# Reviewing a minibinder against a Thermomonosporaceae helix-turn-helix protein

A tryptophan on a strand, with arginines and a neighbouring helix around it, is the landmark of this binding site. The target is a helix-turn-helix protein from Thermomonosporaceae, possibly a single domain of it, and the binder has 63 residues. All structures and binding outcomes here are computed predictions, not measurements.

Target sequence: MSVRPSPTVRSKRLARELRRLREEAGQTIEQVCSRAGNGWSPSTLARWEVGDRRIQPADLKSLLGVYQVDDETAEVLLNLSREARQRGWWQAYGDVLPSEYSTYIGLETEANVLLSYQQQLVAGIVQTERYARAVIRAARPDDDAASIERRVELRMDRQRVLAGDDPLRPWIILDEGAVRRMVGGPDVMAEQLDWLAEVADRPGIHVQVMPYSAGEHAAMASSFVVLAFNDPDPDVVYIDAGTSALFVEEPAEVGTYRLTFDHLRASALSPIESTRLLRALAKEMRKAV

Starting binder: MTILEQVRRVIAENTDPNVVQRKVEDLAIQAGDDKELFKEIFALYHEAWQDLYAERAARRARR

Structure prediction before any mutation:
Amino acid sequence: MSVRPSPTVRSKRLARELRRLREEAGQTIEQVCSRAGNGWSPSTLARWEVGDRRIQPADLKSLLGVYQVDDETAEVLLNLSREARQRGWWQAYGDVLPSEYSTYIGLETEANVLLSYQQQLVAGIVQTERYARAVIRAARPDDDAASIERRVELRMDRQRVLAGDDPLRPWIILDEGAVRRMVGGPDVMAEQLDWLAEVADRPGIHVQVMPYSAGEHAAMASSFVVLAFNDPDPDVVYIDAGTSALFVEEPAEVGTYRLTFDHLRASALSPIESTRLLRALAKEMRKAV
Amino acid sequence: MTILEQVRRVIAENTDPNVVQRKVEDLAIQAGDDKELFKEIFALYHEAWQDLYAERAARRARR
């Protein structure tokens, strides 16, 4: 099995290790900045600890010296820093790519497993181009056509995770509302539904529909995505809150989302029933005008 | 061997949570429309995942 570059995961791991080292030393961010004497601001060190700012190798060496880590630990963290600096394919889209979305795309690209519950939209990695254009245009009514098409290209490029030697294994649960809303009109939506049914026939890709007849369920509050990675990288839960995003990493909280997802799998239509429904809905939409 | 026995064997024989997840998901598909079996499979998996994830975190902490 070939090892994929994982710069986003490595960056988050490095940031978490830097925070752990400071907390084990019993020091505040301000105290570390004082002791180092390097002119670091508290906000810079805070950003390093959450992965919002890339730490340069010289600064990392200095910081590890402040924490008095042994040579073996320093070498591991310096290697993480090198791995974190590798460029991802999404970097070419910097012109339309806010920071939080860049982080999500990096994690999605690097993940082995994706568990996605979606209340209103077909998950981005399984959208058709026409569906994606309709959603993006609706969300960005003031963007010009070039900006819209640039974002569509990004959405379609995200789907590279489904191909290659070690493809992502997505398990997607879509609310009935997400498969009935005629995004782009009936013709575009029928194409989208046919694509979902086709994709669900591929090994390692699973699609379920949560029917309205199932009533209330454990995920009424939000859509969410669970991303799992190769050892030793921990799971991350992503929640898009419109103007912001949440990246949940605490093991107990992640466990709650995983349990919720497993409950949804049991309440939803089976993958086979779901594929039948998707095909039936596509057929019905073609008959309507 | 029943699907649940196979799930337990997968959990017992593997320490990588990703391998366990992939194999358990493949077995869950074999349950077809049996929703109670599907629920039991993922209940066993969730218990195992907590242990595997905790052990993974502990290895990471040890360097």

At the start, the binder's E25 and I29 on helix 2 and F38 on helix 3 rest against that tryptophan, W171. Helix 3 continues along the target helix bearing R258, D262 and R265, and ends near an acidic target loop. Residues numbered above 100 belong to the target, and the others to the binder unless stated. Each mutant is made from the best design so far, called the parent.

## 1. Y45H + W49M

Both swaps shrink aromatic residues on helix 3. Y45 hydrogen-bonds to R258, while W49 lies against G255 and R258.

The modelled interface improves greatly, and this mutant becomes the parent. H45 contacts D262 and hydrogen-bonds to it, whereas M49 only grazes L259. The binder shifts, bringing N18 to V113 and R258 and Q21 to L115, while D33 loses its bond to S270. Histidine may suit the acidic D262, and less bulk may let the helices settle, but neither swap can be credited alone.

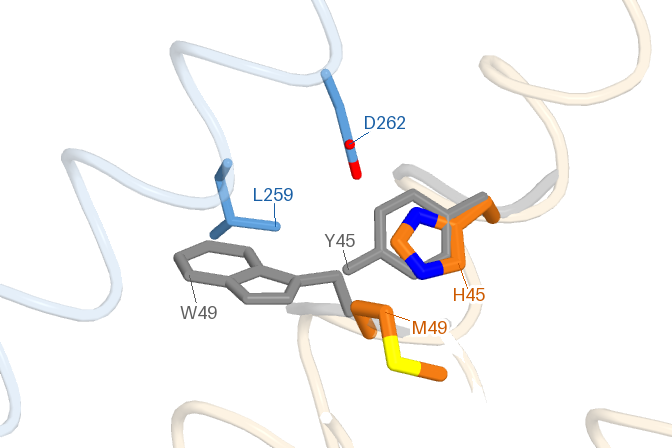
W49M and Y45H near target L259 and D262, with the old binder laid onto the new pose, old side chains in gray, new ones in orange and target residues in blue. Dashes in these pictures mark polar contacts in a single prediction; a bond that most other predictions lack is treated as absent in the text.

## 2. E25R + I29V + F42V

All three original residues touch W171. E25 also forms a salt bridge with R265, I29 reaches H206 and P271, and F42 leans on R265.

The mutant is expected to be a much weaker binder and is set aside. It has no reliable pose, so its contacts are unknown. Arginine would put a positive charge beside R265 and the valines would cover less of W171, either of which could be costly.

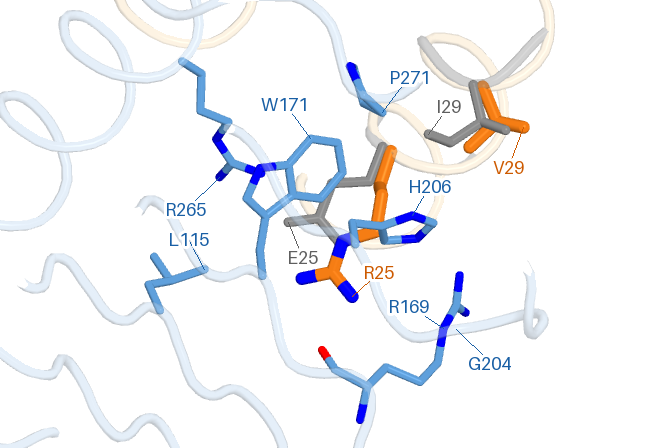
E25R and I29V, overlaid on the parent's pose, near target W171, H206, R265 and P271.

## 3. N18G + R22E + D51E

On helix 2, N18 touches V113 and hydrogen-bonds to R258 and the F229 backbone, and R22 sits against the like-charged R169. D51, on helix 3, has no steady target partner.

The modelled interface deteriorates sharply, so the parent stays. E22 pairs with R169, but D26 loses its own salt bridge to that arginine, and neither G18 nor E51 holds a contact. The new ion pair may simply replace an old one, while glycine gives up the asparagine's bonds and may loosen the helix.

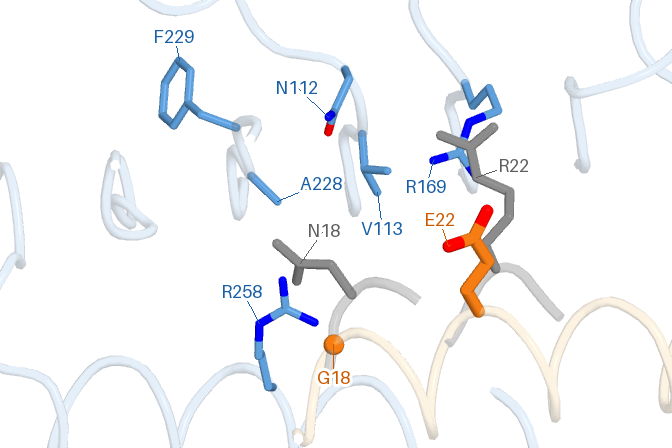
N18G and R22E with target V113, R169, F229 and R258.

## 4. K39W + F42L + H46Y

These swaps run along one face of helix 3. K39 brushes A266, F42 contacts W171 and R265, and H46 nestles among L259, D262 and H263, hydrogen-bonding to the last.

A much weaker binder is expected, and the swaps are dropped. The mutant cannot be placed with confidence. Larger rings at 39 and 46 might crowd the target helix, or leucine might underfill position 42, but no contacts are available to decide.

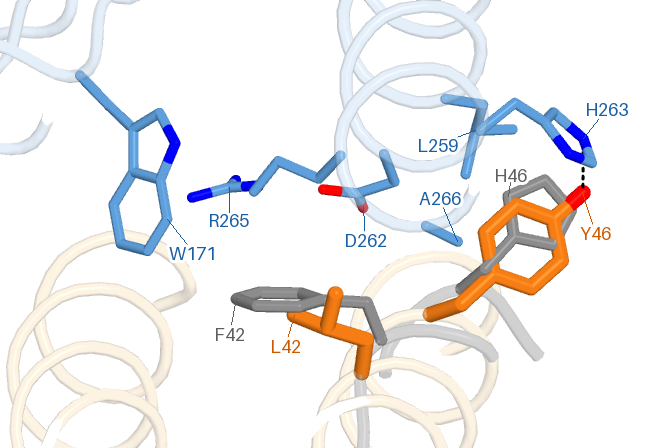
H46Y and F42L beside target W171, L259, D262, H263 and R265.

## 5. E25T + K39E

In the parent, E25 lies against W171 and pairs with R265, while K39 makes only glancing contact with A266.

Here the modelled interface deteriorates badly, and the parent is kept. No dependable pose emerges. Threonine cannot replace the salt bridge, which is a plausible cause, though the charge reversal at 39 may contribute.

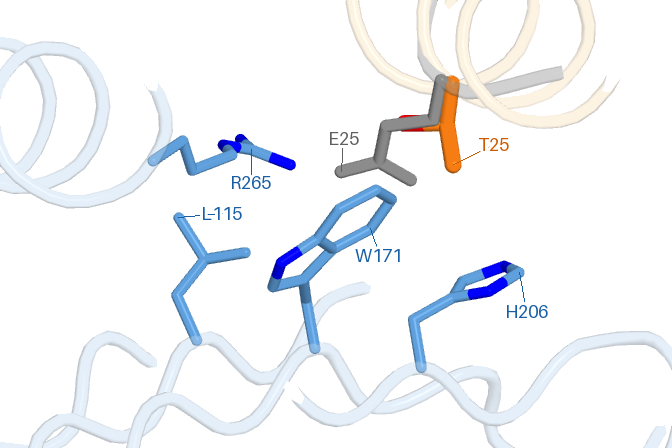
E25T, superimposed on the parent's pose, with target L115, W171, H206 and R265.

## 6. F42W

This single swap enlarges the helix 3 ring that rests on W171 and R265.

The mutant is expected to be a stronger binder and takes over as parent. W42 keeps the same partners, so the gain probably reflects a closer fit: an indole offers a broader face to both the target tryptophan and the arginine.

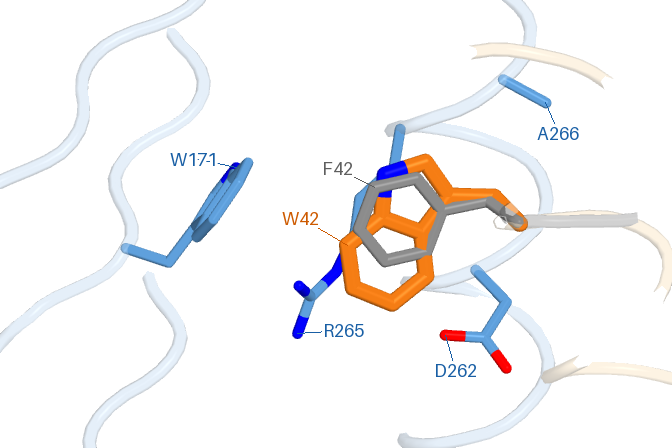
F42W among target W171, D262, R265 and A266.

## 7. N18R + Q21H

N18 and Q21, a turn apart on helix 2, both hydrogen-bond to R258. N18 also meets V113 and the F229 backbone, and Q21 touches L115.

The modelled interface deteriorates markedly, and neither swap is kept. R18 bonds to the backbone of F229 and D233 and forms salt bridges with D231 and D235, while the binder's R56 loses its bridges to those same acids. H21 bonds to R265. The mutant seems to trade one arginine for another at the loop while both swapped positions let go of R258.

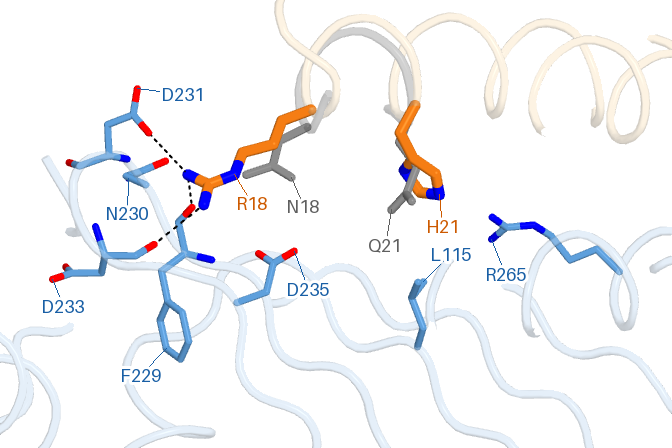
N18R and Q21H with target F229, D231, D233, D235 and R265.

## 8. N18Q + Q21D

The same pair of R258 partners changes again, lengthening the amide next to V113 and putting an acid in place of the glutamine on L115.

This mutant is expected to be a far weaker binder, leaving the parent in place. Q18 retains only the F229 backbone bond. D21 gains a salt bridge with R258 but leaves L115, and I29 and F38 come off W171. An added charge pair apparently cannot make up for the disturbed packing.

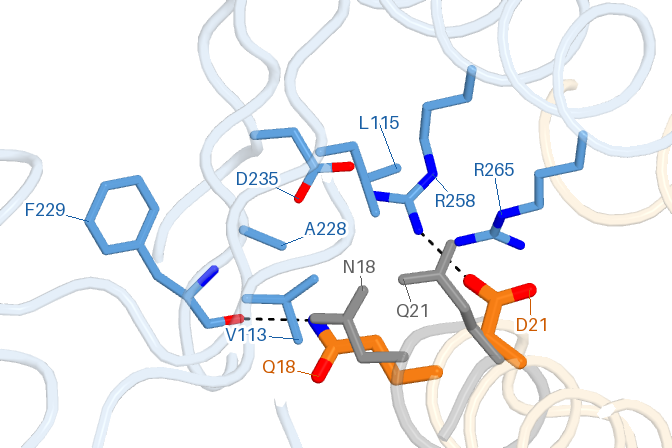
N18Q and Q21D near target V113, L115, F229 and R258.

## 9. E25R + D33L + R62A

E25 contacts W171 and pairs with R265, and D33, in the loop between helices 2 and 3, pairs with R276. Near the binder's end, R62 skims the target's R20 and E24.

The modelled interface deteriorates severely, and the mutant is discarded. Its placement is too uncertain to read contacts from. Removing both acids from their arginine partners is a likely cause, and this is the second mutant with E25R to lack a clear pose.

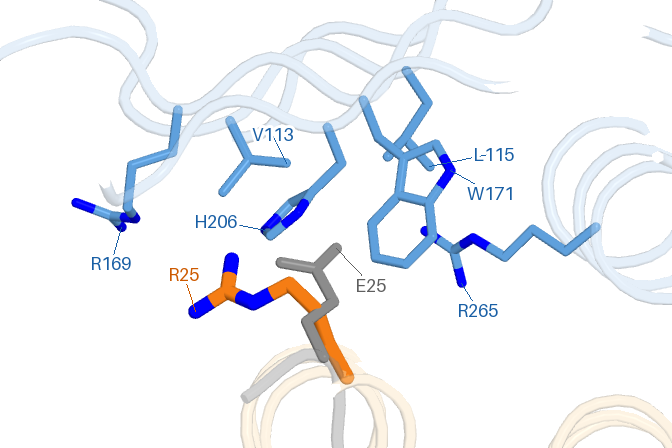
E25R beside target R169, W171, H206 and R265.

## 10. R22F + K39V + R56K

R22 presses against R169 despite their shared charge, and K39 rests on A266. Late in helix 3, R56 bonds to the F229 backbone and pairs with D231 and D235, close to R258.

A stronger binder is expected, and all three swaps carry forward. F22 spreads over N112, V113 and R169, V39 stays on A266, and K56 keeps the D235 bridge, still near R258. N18 gains a bond to N112, and K35 one to the A268 backbone. Replacing repulsion with aromatic packing at 22 is an appealing explanation, although that swap is not isolated.

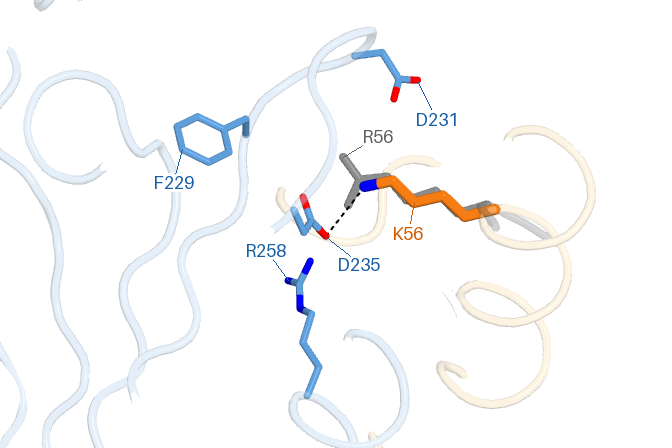
R56K with target F229, D231, D235 and R258.

## 11. I29S

A small polar residue replaces the helix 2 isoleucine that fits against W171, H206 and P271.

The modelled interface deteriorates greatly, so I29 stays. S29 makes no lasting contact, and the effect spreads: E25 switches from R265 to R169, and Q21 leaves L115. Nonpolar bulk here probably helps hold the whole helix in position.

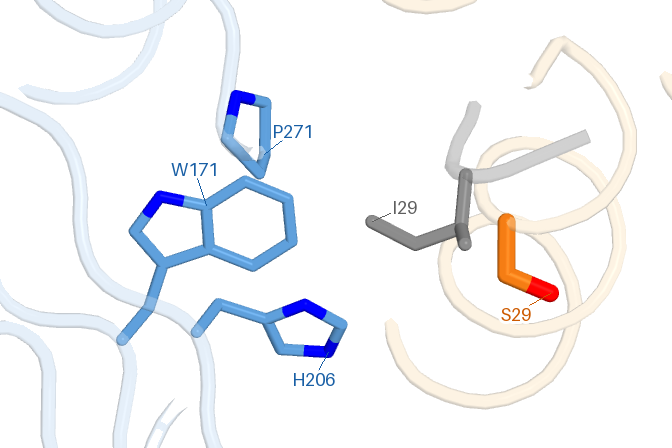
I29S facing target W171, H206 and P271.

## 12. E25L + D33N

Both swaps neutralize an acid. E25 lies on W171 and forms a salt bridge with R265, and D33 forms one with R276.

The result is expected to be a much weaker binder and is not retained. L25 packs against W171 and H206, N33 hardly reaches E273 and R276, and N18 loses its bonds to N112 and F229. Hydrophobic contact appears to be a poor substitute for the lost charge pairing.

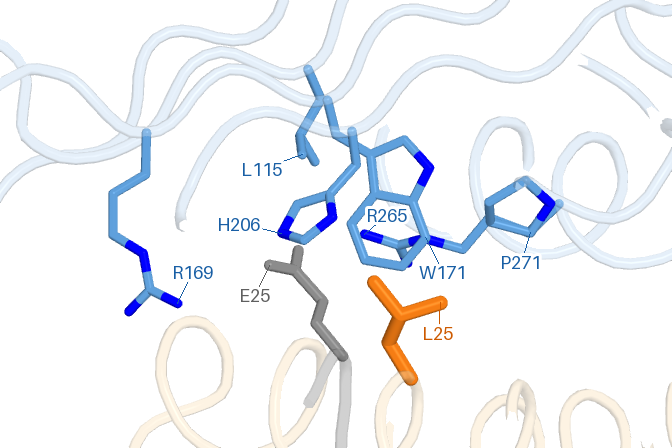
E25L among target L115, W171, H206 and R265.

## 13. Q21V + E25D

Two helix 2 side chains become shorter. Q21 touches L115 and bonds to R258, while E25 spans W171 and R265.

The modelled interface deteriorates steeply, and the parent stands. D25 still pairs with R265 and touches W171 as well as H206. V21 moves to V113 with no bond to R258, and H45 and H46 lose some contact with D262. A negative charge at 25 is thus not enough to rescue this mutant; the shorter reach, the missing glutamine or both may be responsible.

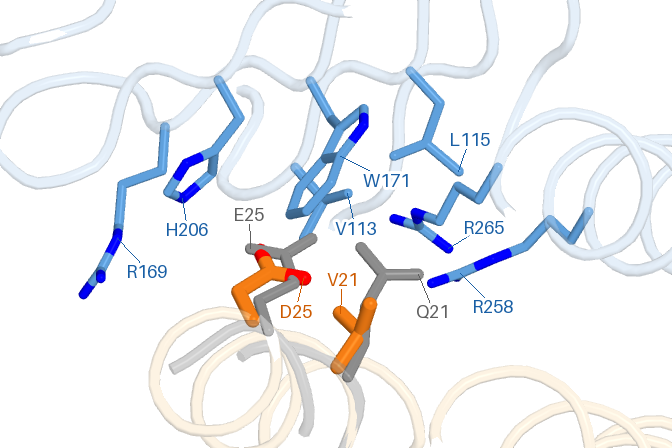
E25D and Q21V with target V113, L115, W171, R258 and R265.

## 14. F22Q + H45Y

F22 covers N112, V113 and R169. H45, which here reverts to the starting tyrosine, hydrogen-bonds to D262.

This pair is expected to make a far weaker binder and is left behind. Q22 touches only R169, Y45 meets D262 without the hydrogen bond, and N18 loses N112 and V113. Each swap removes an interaction gained earlier, so either could account for the drop.

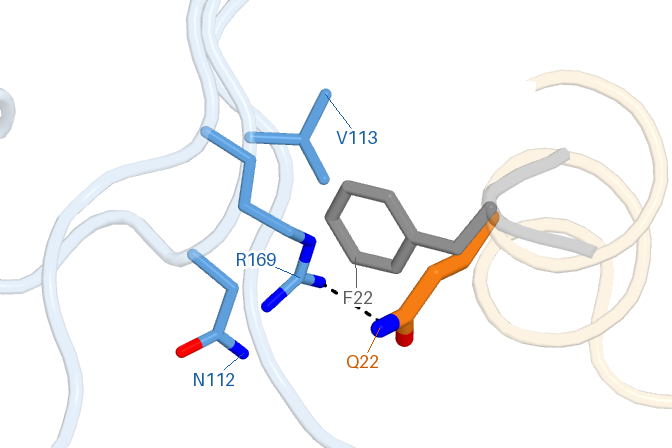
F22Q next to target N112, V113 and R169.

## 15. E25T

Threonine now replaces the glutamate on W171 and R265 with no accompanying swap.

The modelled interface deteriorates substantially, and E25 remains. T25 contacts W171 and H206 but makes no salt bridge. Q21 picks up a bond to R265, while N18 and F22 lose N112. This isolates the value of the glutamate, which probably lies in its charge and reach, though threonine is also less suited to a helix.

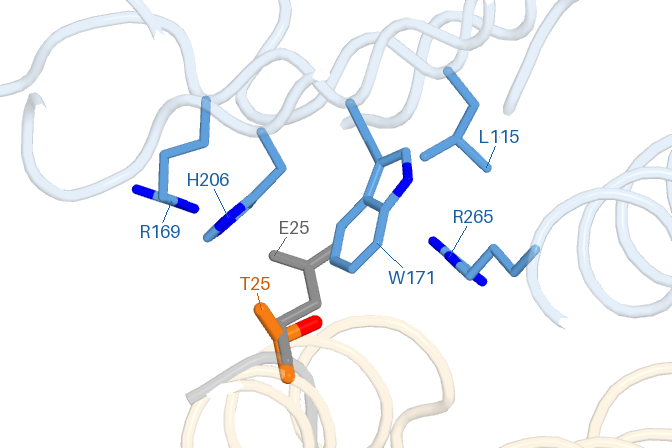
E25T near target R169, W171, H206 and R265.

## 16. E25M + D33H + Y53V

E25 and D33 pair with R265 and R276 respectively. On helix 3, Y53 lies across G255, R258 and L259 and hydrogen-bonds to R258.

The mutant is expected to be a much weaker binder, so the parent is unchanged. M25 reaches W171, H206 and P271, H33 only brushes I272 and R276, and V53 keeps G255 and L259 but loses R258, as does Q21. Giving up these polar links to the target's arginines seems to outweigh the methionine's packing.

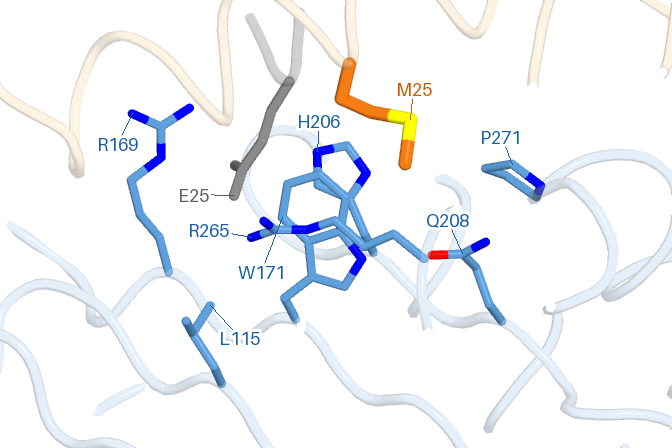
E25M with target W171, H206, R265 and P271.

## 17. E25K + F38H + R60Y

E25 sits on W171 and pairs with R265. Toward opposite ends of helix 3, F38 contacts W171, Q208 and P271, and R60 rests on P234 and P251.

The modelled interface deteriorates heavily, and the swaps are rejected. There is no trustworthy pose to inspect. Lysine may repel R265, and histidine may be too polar for the patch around W171, but the three effects cannot be separated.

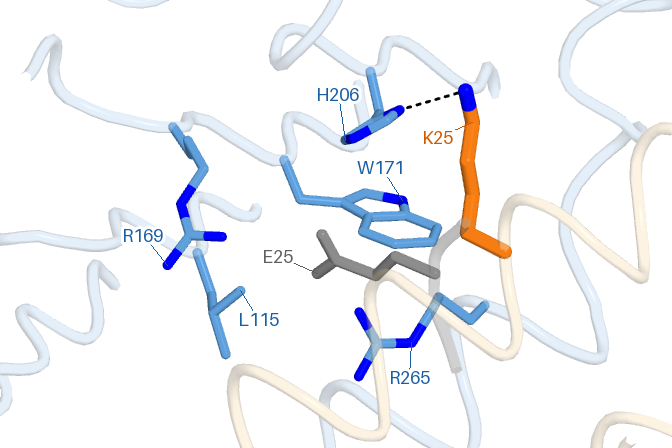
E25K beside target L115, R169, W171 and R265.

## The best design and what the target wants

Mutant 10 is the best overall, carrying R22F + K39V + F42W + Y45H + W49M + R56K. It is expected to be a much stronger binder than the starting design, and its interface is predicted with confidence.

Final binder: MTILEQVRRVIAENTDPNVVQFKVEDLAIQAGDDKELFVEIWALHHEAMQDLYAEKAARRARR

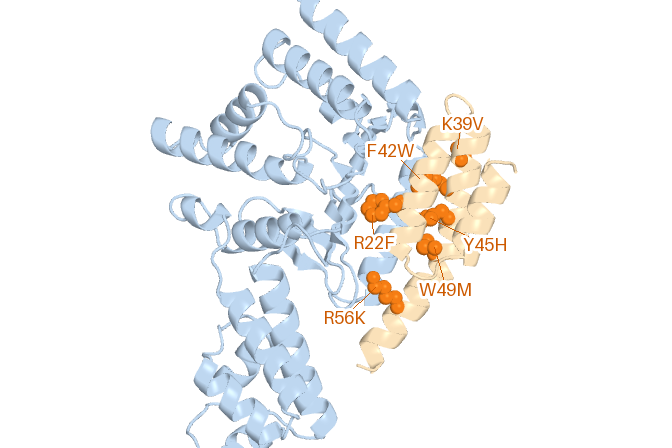
The whole final complex, with the target in pale blue, the binder in pale orange and side chains that differ from the start as orange spheres.

The predictions favor a hydrophobic cluster around the target's W171, formed by the binder's I29, F38 and W42, with E25 alongside to pair with R265. Single swaps give the firmest evidence: isoleucine over serine at 29, tryptophan over phenylalanine at 42, and glutamate over threonine at 25. Every mutant that replaces E25 fares much worse.

Support for the surrounding positions comes from combined swaps and is less certain. The favored design has amides at 18 and 21 to hydrogen-bond with R258, an aromatic ring at 22 over V113 and R169, histidines at 45 and 46 against D262, an acid at 33 for R276, and tyrosine at 53 along the target helix. V39, M49 and K56 are accommodated, though their individual value is unknown.

The predictions argue against a positive or neutral residue at 25, smaller side chains around W171, and new salt bridges that displace existing ones or come at the expense of packing.